# Changing an antibody Fv at its interface with a bacterial DUF2835 protein

The target, a bacterial DUF2835 family protein or one domain of it: MKEFEFSLKIKPDAWLEYYRSPQSTVVATTVHGKRVRFSARHLVPHVTRDGILGTFVLTIDYNNDFVSLMRKR

The starting antibody Fv: VH: EVQLLESGGGLVQPGGSLRLSCAASGLNDILDEYTWVRQAPGKGLEWVSGIIELGGMTYYADSVKGRFTISRDNSKNTLYLQMNSLRAEDTAVYYCAKISLRDDIRVYWGQGTLVTVSS VL: DIQMTQSPSSLSASVGDRVTITCRSSQGISKYLAWYQQKPEKAPQSLIYAASNLHSGVPSRFSGSGSGTDFTLTISNLQPEDFATYYCQQVTLGPQTFGGGTKVEIK

Folding the sequences together gives this model.
């Protein structure tokens, strides 16, 4: 399993614009400077009235398939 | 379970107005979207309007823009469709529907209310 | 607006048959597609959400597949209660268009 930690700050209207496109992806920069790309659909469980705000850990398997996206804080 | 019940349909003359209501059960979620869908006699389903709580966004089919207004009263868990300047082609059964984005975009339907626009 | 092209518009089948109904969107909609069943003078009922997931209480002889622009509803072992009209709907944010419907009739 590979894990990537990053912070996101996406306002509600900005997130809706990303999610409006069925092929929308999010590009996040990890704490180590790497860029990771994943589907915006994986952020749906984490949306609040403030949009997406927090630190997350993306887990992928060794085939780079999505495993989980969990809020750290 | 999600339950939706429409009311307010009836007979109205062309140019008239009518307000439809949809009482919803269950908890509100900021990602819920509520829609109105209509079906003219013998015809297919036509999306009319939608409202999503996050961002306060509303959407309308071109055929109803400027004449219909969707709104929601969160304290009563009730969806409304204000229909003005009604035309004969607005004659249909009107359904409300709930789209639960957090439940992987699951859709729940109401029972429908008939609107007849006739002289 | 995203156009939904549903085919066929009607078909005739016998009990026990396998039937396939297709929907094509004019642009990519990921998996944001629902399938509905409607019997005469009744409200639509949800069959499939997110292109492939069975709605609660829907028999397993119904299945959905597809992603992007091409979507399929399959009914295996068609039963008498399955003779109805079927609709797809794209459920992206914004205007949420339906396919034209497919009437499944007794042969």
């Amino acid at each position: 399993m590979k894990e990537f930690e990053f912070s996101l700050k996406i306002k509600p209207d900005a997130w809706l614009e990303y999610y409006r496109s069925p092929q929308s992806t999010v590009v996040a920069t990890t704490v180590h400077g790497k860029r990771v790309r994943f589907s915006a659909r994986h952020l749906v469980p984490h949306v609040t009235r403030d949009g997406i705000l927090g630190t997350f850990v993306l887990t992928i398997d060794y085939n780079n398939d999505f495993v989980s996206l969990m809020r750290k804080r | 379970e999600v339950q939706l019940l429409e009311s307010g349909g009836g007979l109205v003359q062309p140019g008239g107005s009518l307000r439809l209501s949809c009482a919803a059960s269950g908890l509100n979620d900021i990602l819920d979207e509520y829609t109105w869908v209509r079906q003219a006699p013998g015809k297919g389903l036509e999306w009319v309007s939608g409202i999503i709580e996050l961002g306060g966004m509303t959407y309308y089919a071109d055929s109803v823009k400027g004449r219909f207004t969707i709104s929601r009263d969160n304290s009563k868990n009730t969806l409304y469709l204000q229909m003005n300047s009604l035309r004969a082609e607005d004659t249909a059964v009107y359904y409300c529907a709930k789209i639960s984005l957090r439940d992987d975009i699951r859709v729940y339907w109401g029972q429908g209310t008939l609107v007849t626009v006739s002289s | 607006d995203i156009q939904m092209t549903q085919s066929p518009s009607s078909l005739s089948a016998s009990v026990g048959d396998r039937v396939t109904i297709t929907c094509r969107s004019s642009q990519g909609i990921s998996k944001y597609l629902a399938w509905y069943q409607q019997k005469p003078e009744k409200a639509p009922q949800s069959l499939i959400y997110a292109a492939s997931n069975l709605h609660s209480g829907v028999p397993s002889r119904f299945s959905g597949s597809g992603s992007g622009t091409d979507f399929t509803l399959t009914i295996s072992n068609l039963q008498p209660e399955d003779f109805a009209t079927y609709y797809c709907q794209q459920v992206t944010l914004g205007p949420q268009t339906f396919g034209g419907g497919t009437k499944v009739e007794i042969k």

The site spans two largely helical stretches of the target, Pro12 to Pro22 and Arg41 to Arg49. Antibody residues carry H: for the heavy chain or L: for the light chain and are numbered sequentially along each, while target residues have no prefix. Every structure and binding outcome here is a computed prediction, not a measurement.

Each candidate is built on the baseline, the best design so far, and compared with it. The first baseline is the starting Fv, which the model cannot place reliably on the target.

## The third loops of both chains

The first candidate changes H:Arg102 to Val in CDR-H3, where no contacts can yet be assigned. Applied to this binder, it yields a looser predicted binder and is dropped. The variant has no reliable pose either, so contacts cannot explain the loss.

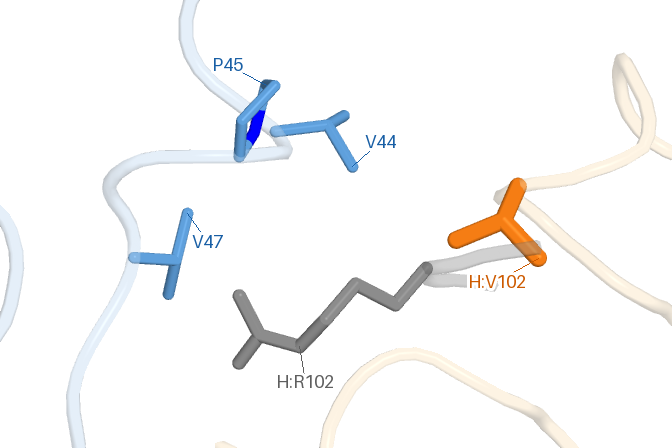
H:Arg102 to Val near target Val44, Pro45 and Val47, with the old side chain gray, the new one orange and target residues blue. Dashes in these pictures mark polar contacts in a single prediction; the text counts only contacts that most of the models share.

The next candidate changes H:Ile105 to Asn in CDR-H3 and L:Thr92 to Ile in CDR-L3, again with no known contacts. After these changes, the binder is predicted to hold on more tightly, and it becomes the baseline. A defined pose emerges, with H:Asn105 hydrogen bonding to Tyr19 and Arg41, and L:Ile92 resting against Arg41. An amide suits their polar tips and isoleucine suits arginine's hydrocarbon stem, so either change may be helping.

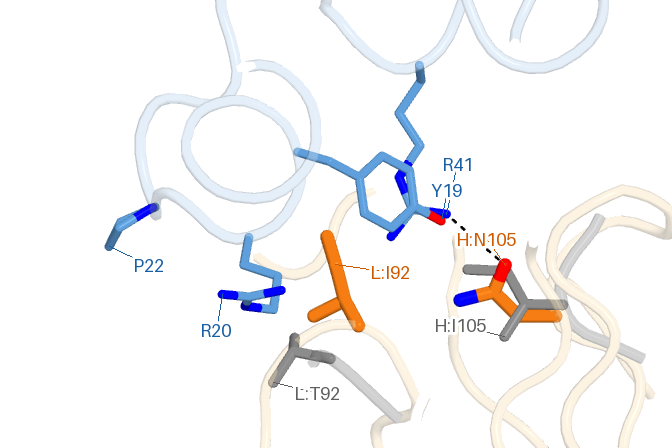
H:Ile105 to Asn and L:Thr92 to Ile, with target Tyr19, Arg20, Pro22 and Arg41.

L:Leu93, which lies against Arg20, now changes to Ile. This leaves predicted affinity about the same and is not kept. Isoleucine touches Arg20 and also Ser21, but the two isomers apparently serve equally well.

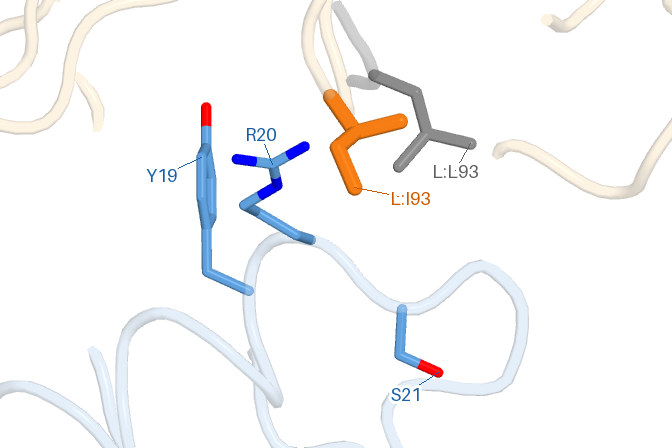
L:Leu93 to Ile beside target Tyr19, Arg20 and Ser21.

## CDR-H2 and CDR-L1

One candidate changes H:Leu54 to Trp in CDR-H2 and L:Tyr32 to Glu in CDR-L1. The leucine nestles against Pro12, Leu16 and Arg49, and the tyrosine against Arg41. The predicted outcome for target engagement is a large loss, and the baseline stays. No dependable pose remains. Tryptophan may be too bulky, or glutamate may fail to replace the ring's packing despite complementing Arg41 in charge.

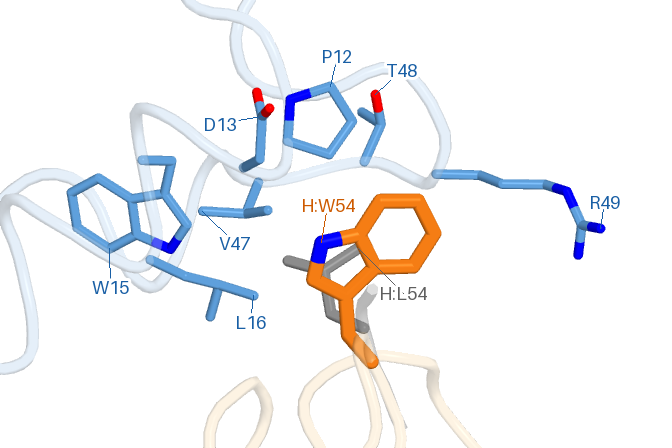
H:Leu54 to Trp near target Pro12, Trp15, Leu16 and Arg49.

Another changes both H:Gly55 and H:Tyr59 to Trp in CDR-H2. The glycine grazes Asp13 and Leu16, while the tyrosine leans on Arg20. Under these changes, the modelled interface becomes much weaker, so neither is kept. The pose is again uncertain. Two large rings could crowd the helix, and losing glycine could strain the loop.

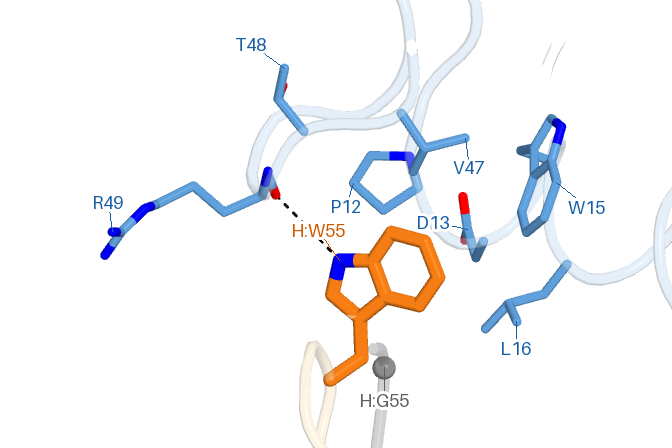
H:Gly55 to Trp near target Pro12, Asp13 and Leu16.

## The heavy-chain loops and the two helices

Next, H:Arg102 changes to Lys and L:Leu93 to Ile. The arginine hydrogen bonds to the backbone of Val44 and Val47 and packs against Val44, while the leucine meets Arg20. By the model's reckoning, this variant is a weaker binder, and it is discarded. It has no settled pose. Since L:Leu93 to Ile alone is neutral, lysine is the likelier cause: it keeps the charge but lacks the broad guanidinium group that can bridge backbone carbonyls.

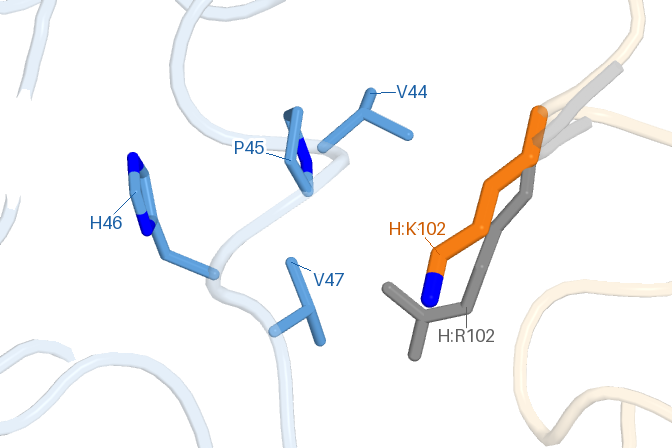
H:Arg102 to Lys beside target Val44 to Val47.

H:Leu54, still against Pro12, Leu16 and Arg49, then changes to Glu. This yields a far looser predicted binder, leaving the baseline in place. The model can no longer position the Fv. Although Arg49 offers an opposite charge, placing a carboxylate against proline and leucine probably sheds its water at too high a cost.

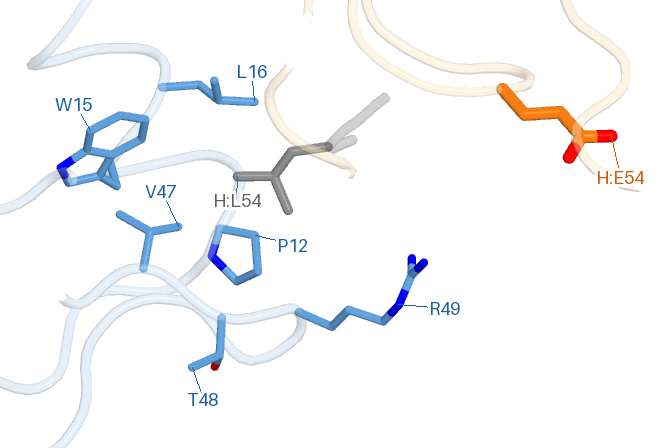
H:Leu54 to Glu, with the variant laid onto the earlier pose near target Pro12, Leu16 and Arg49.

In CDR-H3, a candidate changes H:Leu101 to Val and H:Arg102 to Gly. The leucine rests on Tyr19, and the arginine holds the backbone of Val44 and Val47. Afterward, the binder is expected to grip far more loosely, and both changes are dropped. There is no trustworthy pose. Glycine cannot make arginine's side-chain hydrogen bonds and valine has less reach, so both may contribute.

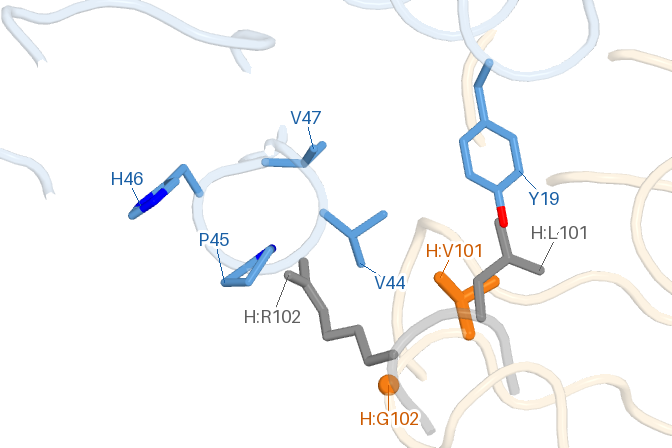
H:Leu101 to Val and H:Arg102 to Gly, laid onto the earlier pose near target Tyr19, Val44 and Val47.

The following candidate changes only H:Leu101, on Tyr19, to Ile. This greatly increases predicted affinity and sets a new baseline. Isoleucine touches both Tyr19 and Val44, while L:Ile92 gains contact with Tyr19 and L:Leu93 leaves Arg20. The size is unchanged, so the likely reason is shape: moving the branch lets one side chain reach both helices.

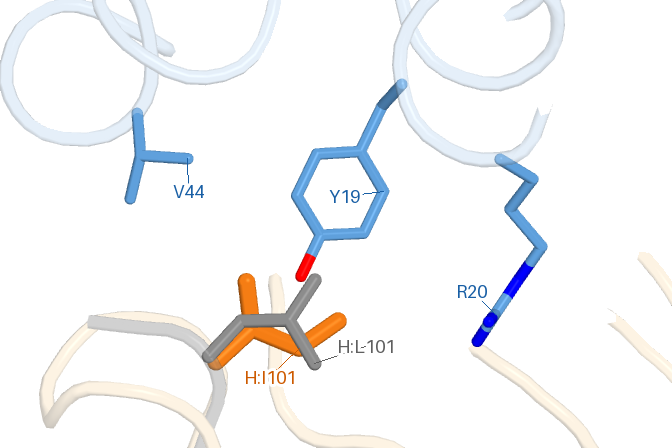
H:Leu101 to Ile with target Tyr19, Arg20 and Val44.

## The flanks of the site

A candidate now changes H:Met57 to Arg in CDR-H2 and L:Ser30 to Asp in CDR-L1. The old residues only brush Leu16 and Arg41, respectively. The computed outcome is an improvement, and both changes carry forward. H:Arg57 forms a salt bridge with Asp13 and lies along Leu16, while L:Asp30 pairs with Arg41. A bridge from H:Glu53 to Arg49 is lost. Matching charges where contact is marginal plausibly explains the gain, though the two contributions cannot be separated.

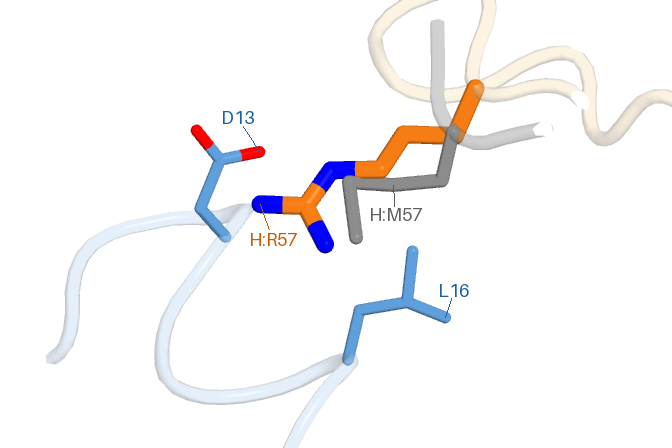
H:Met57 to Arg beside target Asp13 and Leu16.

## Around Trp15, Tyr19 and Arg20

Three changes come together: H:Leu31 to Met in CDR-H1, H:Ile101 to Val and L:Tyr32 to Trp. The old residues pack against Trp15 and Val47, against Tyr19 and Val44, and against Arg41, respectively. Under this combination, the predicted interface becomes much weaker, and the baseline stands. Methionine adds Tyr19 and H:Leu54 picks up Leu16, but valine misses Val44 and tryptophan only skims Arg41. L:Ile92 also loses Tyr19, and L:Leu93 loses Ser21. Looser central packing probably outweighs the additions, although no single change can be blamed.

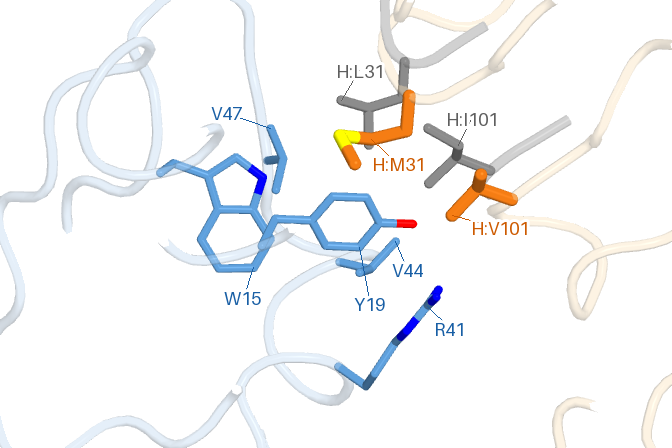
H:Leu31 to Met and H:Ile101 to Val, with target Trp15, Tyr19, Val44 and Val47.

Another candidate changes H:Arg102 to Leu, L:Leu93 to Thr and L:Gln96 to Asp. The arginine bonds to the Val44 and Val47 backbone, L:Leu93 now covers Ser21 and Pro22, and the glutamine sits at the edge of Arg20. The model rates this variant a much weaker binder, and it is set aside. Its placement is unreliable. Leucine's side chain cannot donate hydrogen bonds and threonine offers less hydrophobic surface, but the individual effects are unresolved.

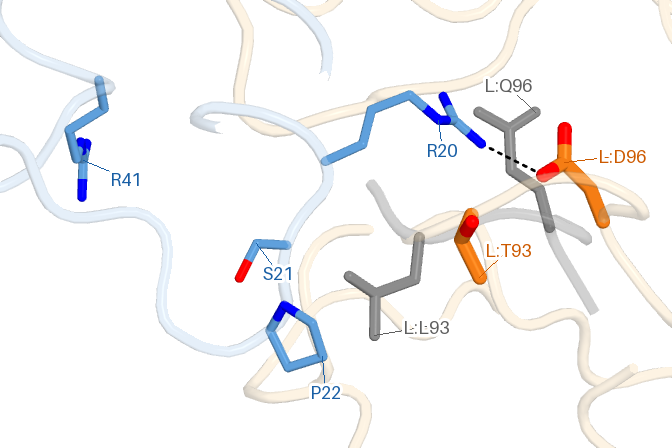
L:Leu93 to Thr and L:Gln96 to Asp near target Arg20, Ser21 and Pro22.

## The heavy-chain face

H:Arg102, with its bonds to Val44 and Val47, next changes to Lys on its own. This yields a far looser predicted binder and is not adopted. Lysine makes no consistent contact with the target. Positive charge alone appears insufficient, which points to arginine's reach and hydrogen-bond geometry.

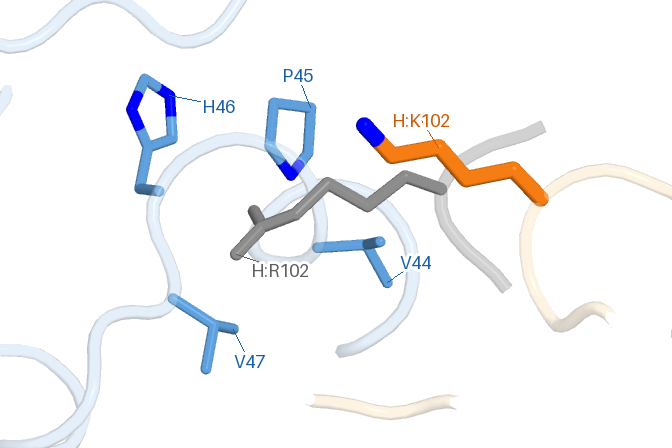
H:Arg102 to Lys near target Val44, Pro45, His46 and Val47.

A candidate then changes H:Leu31 to Phe and H:Leu54 to Met. The first leucine touches Trp15 and Val47, and the second Pro12. After these changes, the binder is predicted to hold about as tightly as the baseline, which is retained. Phenylalanine adds Pro12, Leu16 and Thr48, and methionine adds Leu16. H:Ile52, H:Arg57 and H:Ile101 gain contacts too, but H:Ile30 loses Val47 and Thr48. The larger ring may displace its neighbor, offsetting the extra packing.

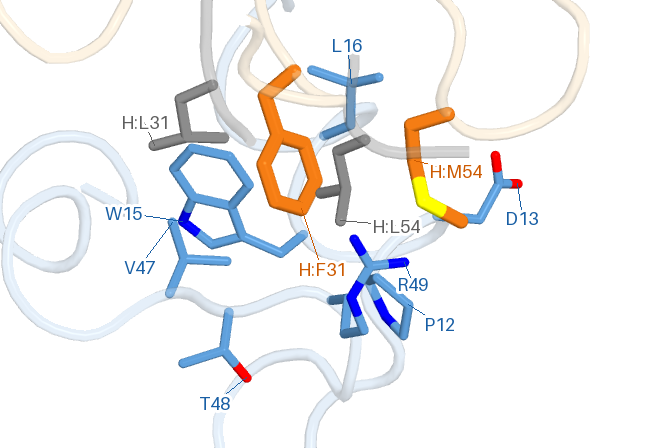
H:Leu31 to Phe and H:Leu54 to Met among target Pro12, Trp15, Leu16, Val47 and Thr48.

Another changes H:Gly56 to Ser in CDR-H2, with H:Ser100 to Ala and H:Asp104 to Glu in CDR-H3. None of the old residues touches the target consistently. Together the changes increase predicted affinity and enter the baseline. The new residues make no lasting contact either, but H:Glu53 regains its salt bridge with Arg49. An indirect effect on loop shape is possible, though contacts do not reveal which change matters.

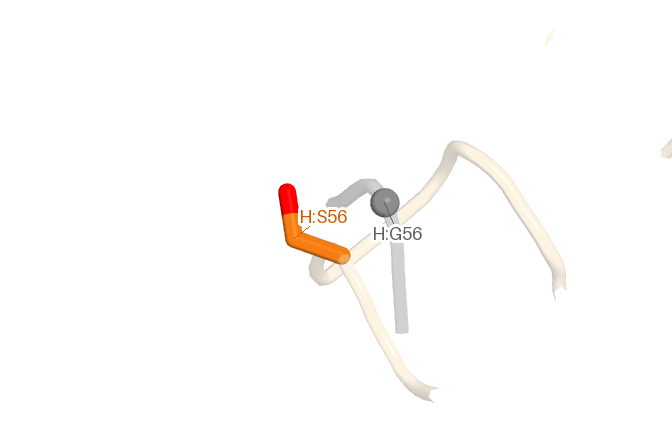
H:Gly56 to Ser, with no target residue close enough to be drawn.

## The whole interface

This last candidate is the best overall, with a confidently modelled interface and far stronger predicted binding than the start. It carries H:Ser56, H:Arg57, H:Ala100, H:Ile101, H:Glu104, H:Asn105, L:Asp30 and L:Ile92.

Its sequence: VH: EVQLLESGGGLVQPGGSLRLSCAASGLNDILDEYTWVRQAPGKGLEWVSGIIELGSRTYYADSVKGRFTISRDNSKNTLYLQMNSLRAEDTAVYYCAKIAIRDENRVYWGQGTLVTVSS VL: DIQMTQSPSSLSASVGDRVTITCRSSQGIDKYLAWYQQKPEKAPQSLIYAASNLHSGVPSRFSGSGSGTDFTLTISNLQPEDFATYYCQQVILGPQTFGGGTKVEIK

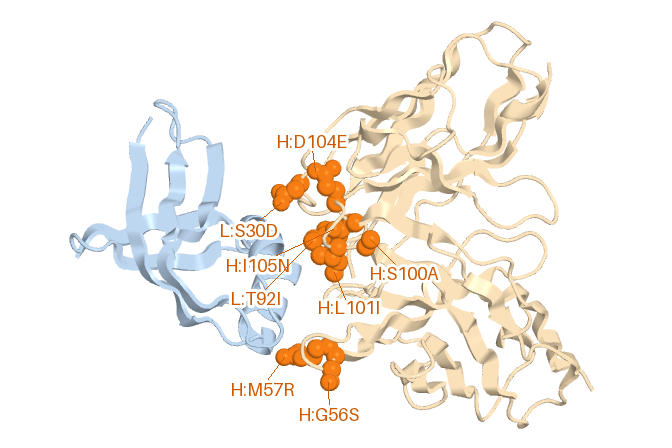
The final complex, with the target pale blue, the binder pale orange and side chains that differ from the start as orange spheres.

At the center, the predictions favor isoleucine at H:101, spanning Tyr19 and Val44, and arginine at H:102, bonding to the backbone of Val44 and Val47. These have the clearest support from single changes. Around Tyr19, the favored design also has a polar H:Asn105 and a hydrophobic L:Ile92.

The patch of Pro12, Trp15, Leu16 and Val47 suits hydrophobic side chains, supplied by H:Ile30, H:Leu31, H:Ile52 and H:Leu54. L:Leu93 similarly covers Ser21 and Pro22. Around these, the predictions favor complementary charges: H:Arg57 for Asp13, L:Asp30 for Arg41, H:Glu53 for Arg49, and H:Glu33 for Arg20, which also hydrogen bonds to H:Tyr59.

The predictions argue against replacing H:Arg102, even with lysine, and against glutamate at H:54. Valine at H:101, tryptophan in CDR-H2 and replacements of L:Tyr32 also warrant caution, although each is tested only alongside other changes.